# Editing a minibinder against Nosema coiled-coil domain-containing protein 94

The target is coiled-coil domain-containing protein 94 from Nosema, possibly just one domain of it: MQSKGRKKSSYAPHSVRFATPFTIKCTKCGEYIVKNKRHNALKEVAVGEAFHDVQSFRFYIKCVNCKITMSIKTKPEWGEYVTEIGCVRVDKAQSEILESKESARDSLIEYEKELEALKKDVYSIMDSENYL

The starting design is an 87-residue minibinder: SEEERKKRLEEIRKYGENFLKYFLNMLDNIDLPDEDMEEEKKKFKKAFKKAYEEGLKTGDPEKMFKEFNKLFDKMEDFLSDDDDDDS

The site is mostly strands and the loops between them. In the starting model, binder helix 1 lies against target F51, H52, V54, F57 and the stretch from T74 to Y81. The end of that helix and the following loop meet the target strand carrying V16 to A19, while binder helix 3 contacts target Y11 and residues from H52 to F57.

None of these binders has been made or assayed, so every structure and binding effect here is a prediction. Each step edits the parent, meaning the best design so far, and is compared with it.

## Step 1: D to S at position 31

Changing D to S at position 31 is predicted to strengthen binding considerably. This binder loop residue makes a backbone-to-backbone hydrogen bond with target R17 and rests against target R17 and R38. Serine keeps those contacts and replaces the salt bridge to R38 with a hydrogen bond.

Elsewhere, binder K21 gains a salt bridge to target E80 and a hydrogen bond to the backbone of target W78, and binder Y22 reaches target G79. Binder D73 loses its salt bridge to target R6. A small neutral side chain may let the loop and helix 1 settle better, which could outweigh the lost charge pairs. S31 is carried forward.

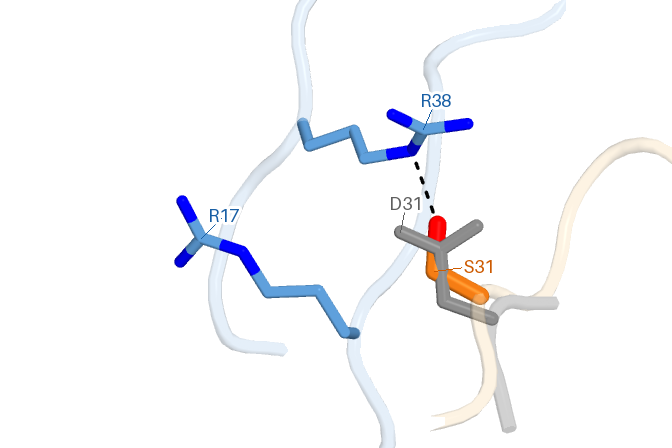
D to S at position 31 beside target R17 and R38, with the old side chain in gray, the new one in orange and target residues in blue. In every panel, a dashed line is a polar contact in that particular model; some don't hold up in repeat predictions, and the text doesn't count them.

## Step 2: E to D at position 76

The calculation strongly disfavors E to D at position 76. In the parent, this helix 3 glutamate lies against target Y11 and F57 and forms a salt bridge with target K43. Aspartate, one methylene shorter, keeps the bridge but loses both aromatic contacts. Binder F72 also loses target Y11 and V54, and binder Y22 loses target K75. The glutamate's length therefore seems to matter as well as its charge, and E76 stays.

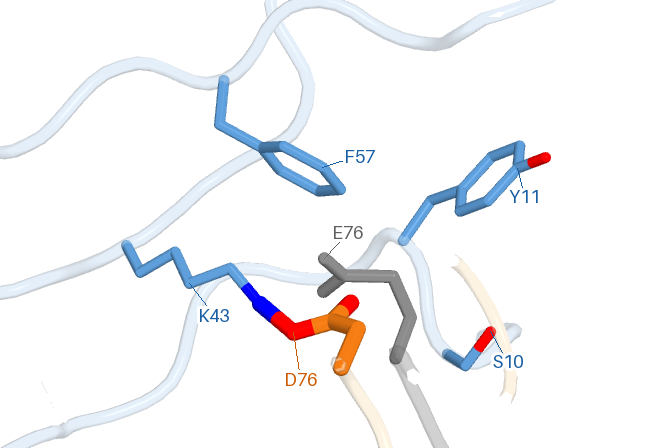
E to D at position 76, with target S10, Y11, K43 and F57.

## Step 3: F to I at position 19 and E to D at position 76

Combining F to I at position 19 with E to D at position 76 is expected to reduce affinity sharply, and the model no longer places the binder reliably. Binder F19, in helix 1, normally touches target F51, H52, V54 and P76, a span that isoleucine may be too short to cover. The aspartate is already costly alone but still allows a defined complex, so losing the ring plausibly adds to the damage. Neither edit is kept.

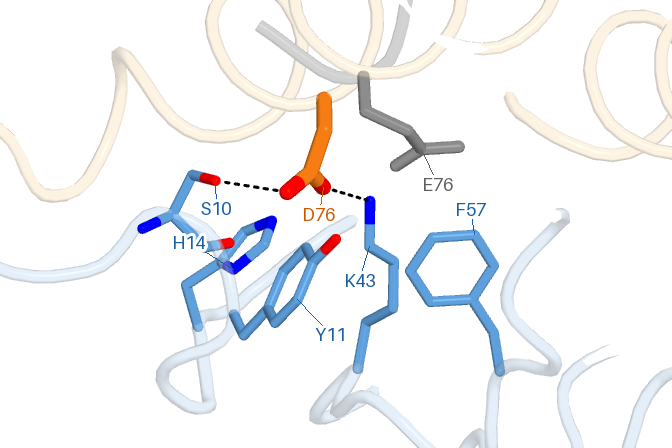
E to D at position 76, with target S10, Y11, H14, K43 and F57.

## Step 4: K to L at position 21

With K to L at position 21, the design is far inferior by the score. The helix 1 lysine contacts target G79, hydrogen-bonds to the backbone of target W78 and pairs with target E80. Leucine can make neither polar interaction and only grazes G79, which binder Y22 also stops touching. A new salt bridge between binder D73 and target K7 does not appear to compensate. This acidic edge of the site seems to suit a long, positive side chain, so K21 stays.

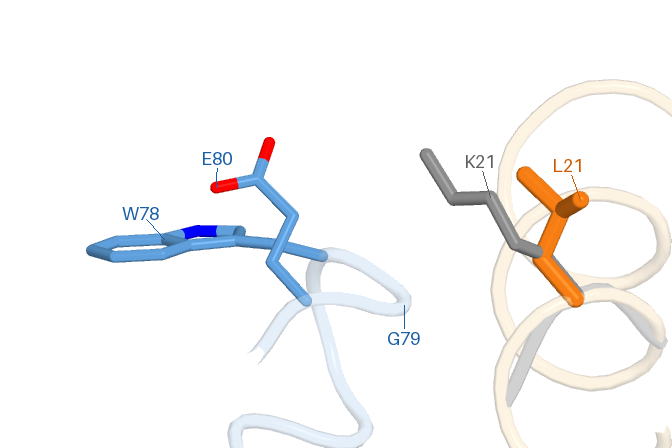
K to L at position 21, with target W78, G79 and E80.

## Step 5: N to V at position 29

N to V at position 29 is expected to hurt badly, leaving no dependable binding arrangement. Binder N29 ends helix 1, where it sits against target F18 and Y81, hydrogen-bonds to Y81 and pairs its backbone with that of target A19. Valine has no polar side-chain group to offer Y81, and its branching near the main chain may disturb the backbone pairing. The parent is unchanged.

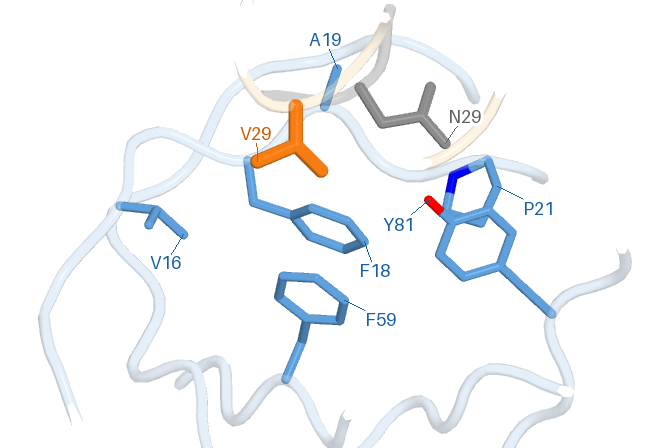
N to V at position 29, with the variant laid onto the parent's pose beside target V16, F18, A19, P21, F59 and Y81.

## Step 6: F to V at position 19 and N to I at position 29

Making F to V at position 19 together with N to I at position 29 is predicted to weaken binding greatly. The binder's placement is uncertain, so only the old contacts are informative. Valine offers much less surface for the target patch of F51, H52, V54 and P76, and isoleucine cannot reproduce the asparagine's hydrogen bond to target Y81. Either could be responsible, and both are dropped.

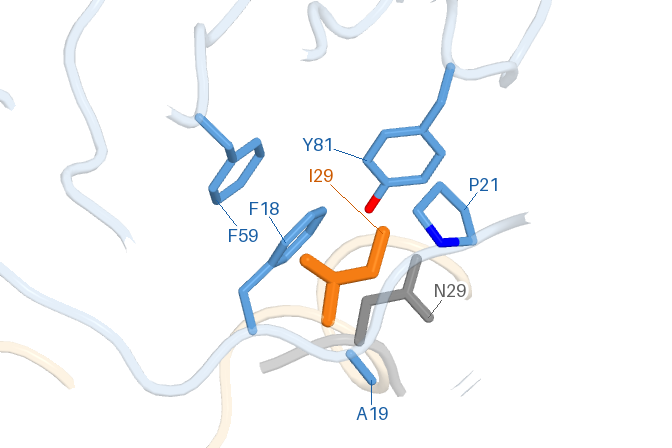
N to I at position 29, with the variant laid onto the parent's pose beside target F18, A19, P21, F59 and Y81.

## Step 7: Y to F at position 22 and N to K at position 29

The pairing of Y to F at position 22 and N to K at position 29 is heavily disfavored by the calculation, which settles on no clear complex. Binder Y22, in helix 1, contacts target V54, T74, K75, P76 and G79, and hydrogen-bonds to T74 and the backbone of target Q55. Phenylalanine keeps the ring but lacks the hydroxyl for such bonds. Lysine at 29 is polar, yet much longer than asparagine and charged. The two effects cannot be separated, and neither edit is retained.

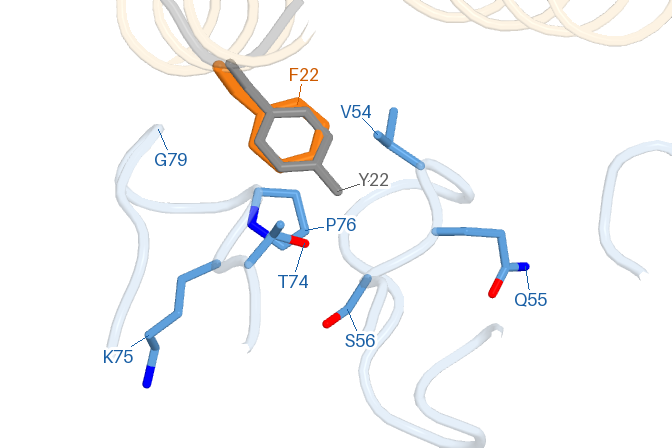
Y to F at position 22, with the variant laid onto the parent's pose beside target V54, Q55, S56, T74, K75, P76 and G79.

## Step 8: L to F at position 24

L to F at position 24 is expected to enhance affinity. Neither side chain at this helix 1 position has a consistent contact with the target, so the interface does not explain the gain. The larger ring might improve the binder's own packing, though that is a guess. F24 joins S31 in the parent.

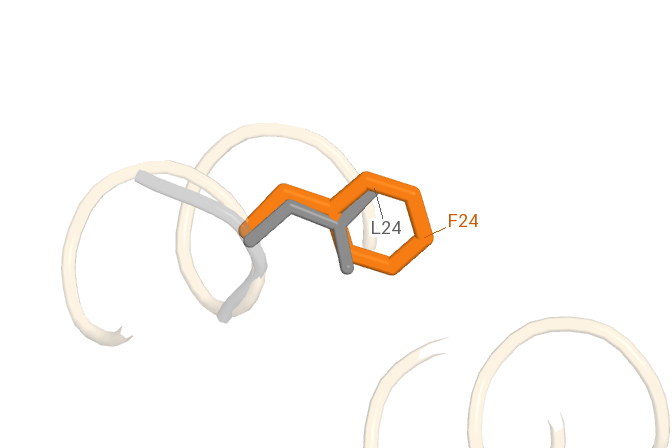
L to F at position 24, with no target residue close enough to be drawn.

## Step 9: S to N at position 80

The design with S to N at position 80 is inferior by the score. Binder S80, in the loop after helix 3, touches target S10 and H14. Asparagine keeps the H14 contact and adds hydrogen bonds to H14 and target K43, but loses S10. Extra hydrogen bonds need not pay off at an exposed position, where they compete with water, and the smaller serine may simply fit better. S80 stays.

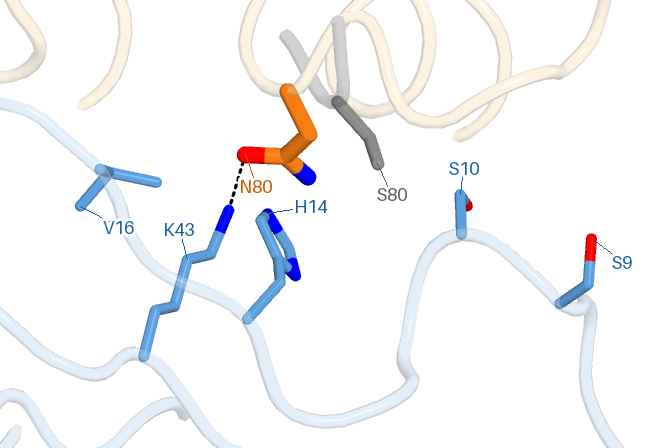
S to N at position 80, with target S9, S10, H14, V16 and K43.

## Step 10: Y to D at position 15

A large loss of binding is predicted for Y to D at position 15, and the binder has no reliable position on the target. The helix 1 tyrosine rests against target F51. Aspartate removes that aromatic contact and brings a charge next to a nonpolar ring, which may contribute to the loss. The edit is discarded.

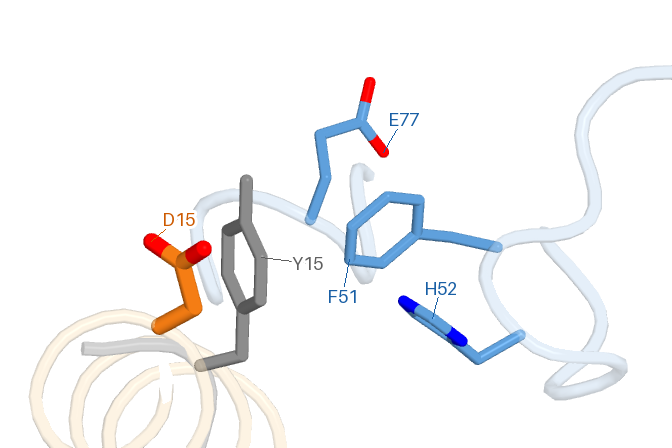
Y to D at position 15, with the variant laid onto the parent's pose beside target F51, H52 and E77.

## Step 11: N to A at position 18 and F to I at position 19

Together, N to A at position 18 and F to I at position 19 are expected to hurt substantially, with no trustworthy model of the complex. Binder N18, in helix 1, touches target E77 and W78 and hydrogen-bonds to the E77 backbone, a bond that an alanine side chain cannot make. Isoleucine removes the neighboring ring that meets target F51, H52, V54 and P76. This fits the other poor results with smaller residues at 19, but each involves a second edit. Both original residues stay.

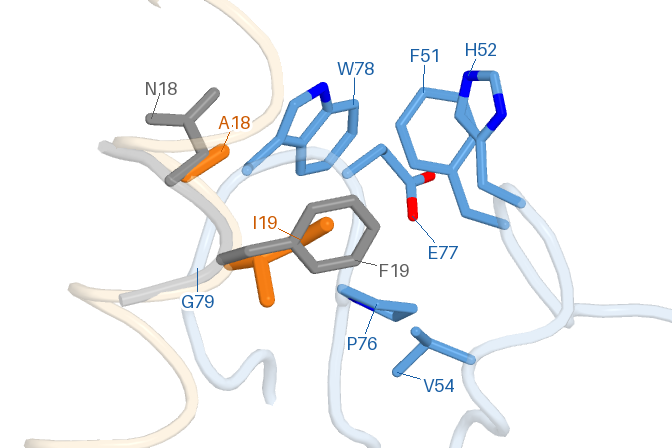
N to A at position 18 and F to I at position 19, with the variant laid onto the parent's pose beside target F51, H52, V54, P76, E77, W78 and G79.

## Step 12: E to F at position 76

E to F at position 76 is far inferior by the score, and the binder docks differently. In place of the glutamate's contacts with target Y11, F57 and K43, the phenylalanine lies against target R105, L108, I109 and E112. Taken with step 2, this suggests that the original site needs both reach and negative charge, since aspartate lacks the first and phenylalanine the second. E76 is retained.

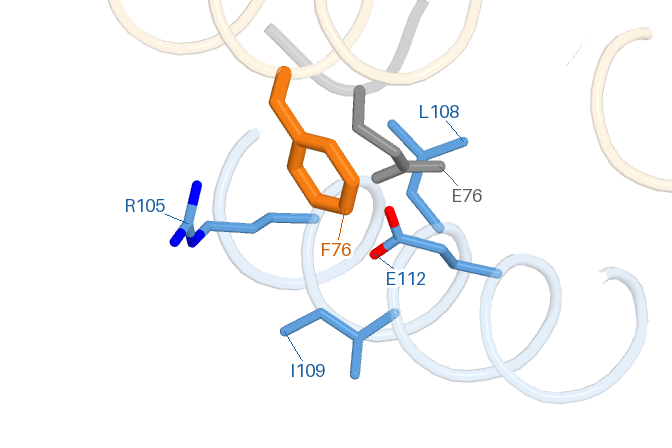
E to F at position 76, with the old binder laid onto the new pose beside target R105, L108, I109 and E112.

## Step 13: N to L at position 25

The calculation disfavors N to L at position 25. Both side chains at this helix 1 position rest against target Y81. With leucine, binder M26 gains a contact with target F59, while binder Y22 loses target G79. That hints at a small shift of the helix, but the contacts give no clear reason for the decline. N25 stays.

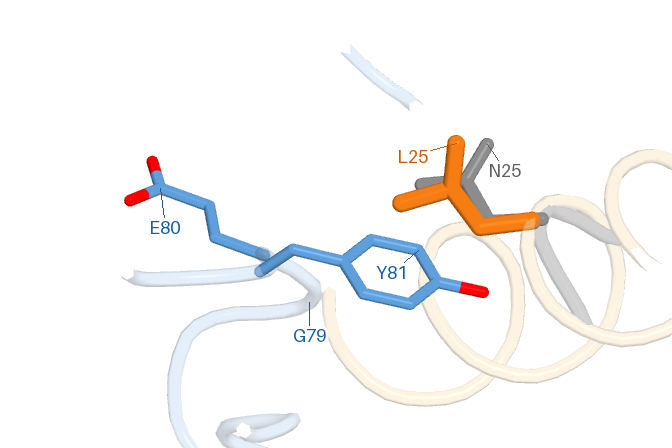
N to L at position 25, with target G79, E80 and Y81.

## Step 14: M to F at position 26 and N to L at position 29

Introducing M to F at position 26 alongside N to L at position 29 is predicted to weaken binding markedly, and the docking becomes uncertain. Binder M26, in helix 1, lies against target F57, where a rigid ring may fit less easily than flexible methionine. Leucine at 29 gives up the amide that can hydrogen-bond to target Y81. Leucine is not branched next to the backbone, so the lost amide is a better common explanation for position 29 than branching, although M26 could also account for this result. Neither edit is kept.

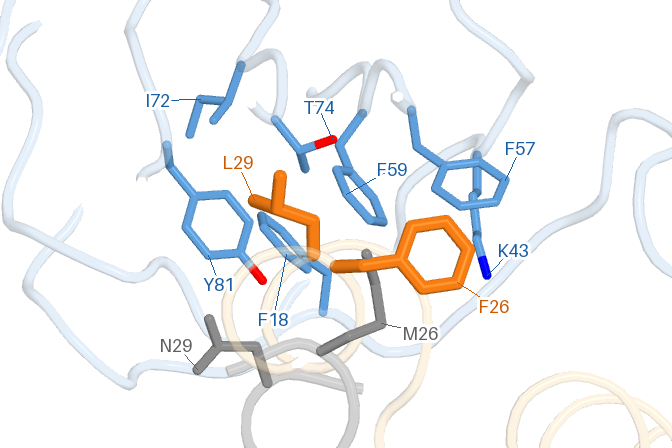
M to F at position 26 and N to L at position 29, with the variant laid onto the parent's pose beside target F18, K43, F57, F59, I72, T74 and Y81.

## Step 15: Y to F at position 15

Y to F at position 15 is expected to reduce affinity greatly, with no well-defined complex. Phenylalanine keeps a ring that could meet target F51 and removes only the hydroxyl, which has no identified hydrogen bond to the target. The contacts do not explain the result, but it suggests that the loss in step 10 cannot be put down simply to removing a ring. Y15 stays.

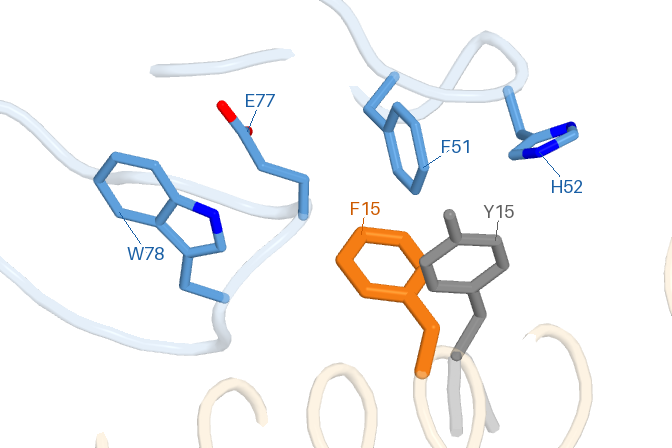
Y to F at position 15, with the variant laid onto the parent's pose beside target F51, H52, E77 and W78.

## Step 16: Y to H at position 15

Y to H at position 15 is strongly disfavored by the calculation, again without a reliable placement. Histidine is aromatic and polar, but it is shorter than tyrosine and offers target F51 a smaller ring. Considering aspartate, phenylalanine and histidine together, the position may depend on tyrosine's full length or its combination of ring and hydroxyl. The parent is unchanged.

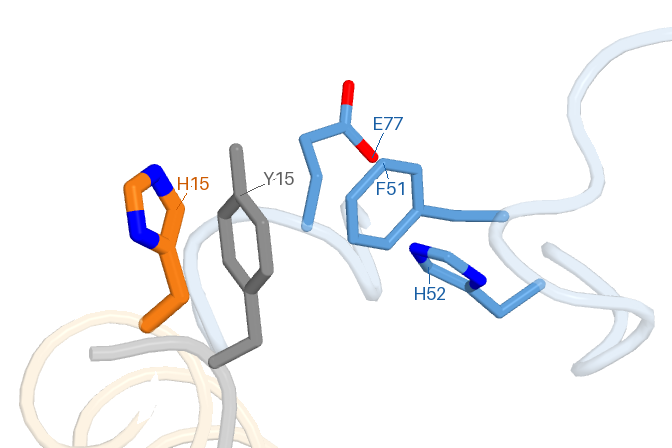
Y to H at position 15, with the variant laid onto the parent's pose beside target F51, H52 and E77.

## Step 17: N to S at position 69 and D to E at position 83

The combination of N to S at position 69 and D to E at position 83 is expected to help. Binder N69, in helix 3, touches target D53 and hydrogen-bonds to the backbone of target H52. Serine still touches D53 and bonds to that residue's backbone instead, so the shorter side chain may suit the spacing to this loop. Position 83, in the binder's tail, makes no lasting target contact with either acid. Neither edit is tried alone, so the credit cannot be assigned, and both are carried forward.

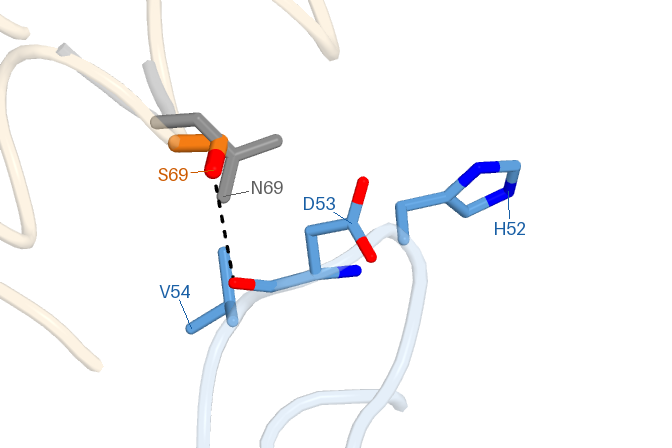
N to S at position 69, with target H52, D53 and V54.

## The resulting design

The best design overall carries F24, S31, S69 and E83. It is far superior to the start by the score, and its interface is modelled with confidence.

Its sequence is: SEEERKKRLEEIRKYGENFLKYFFNMLDNISLPDEDMEEEKKKFKKAFKKAYEEGLKTGDPEKMFKEFSKLFDKMEDFLSDDEDDDS

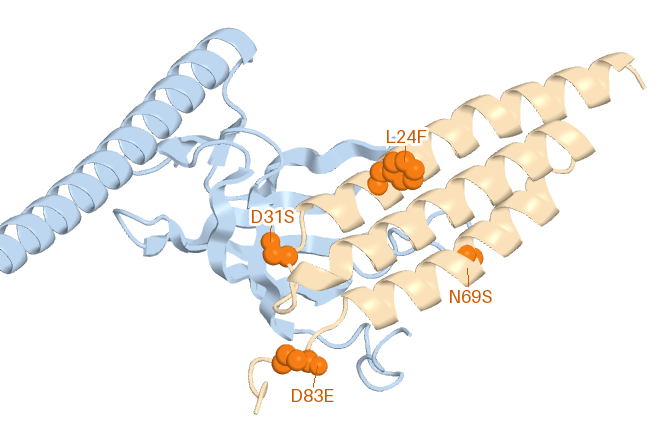
The whole final complex, with the target in pale blue, the binder in pale orange and the side chains that differ from the start as orange spheres.

## What this target wants from a binder

The predictions favor a helix 1 that presents aromatic side chains to the target surface around F51, V54 and P76. Binder Y15 meets target F51, and even its close substitutes fare badly. Binder F19 and Y22 cover much of this surface, with Y22 also hydrogen-bonding to target Q55 and T74. Binder F23, M26, I30, F65 and F72 extend the nonpolar contact. The case for F19, Y22 and M26, as for the polar N18, rests on contacts and paired edits, while F23, I30, F65 and F72 are never varied.

Around that core, the models favor polar residues of the right length. Binder K21 supplies a positive charge for target E80, and N29 offers an amide to target Y81 while its backbone pairs with target A19. A small, neutral S31 suits target R17 and R38. Binder E76 lies along target Y11 and F57 while pairing with target K43. Serine is preferred to asparagine at 80 and perhaps at 69, and F24 is favored without any steady target contact.

The predictions argue against hydrophobic replacements at binder positions 21, 25, 29 and 76, against shortening E76, and against replacing Y15. They also caution against choosing edits by polar contacts alone, since serine at 31 is favored despite giving up a salt bridge and asparagine at 80 is disfavored despite adding hydrogen bonds.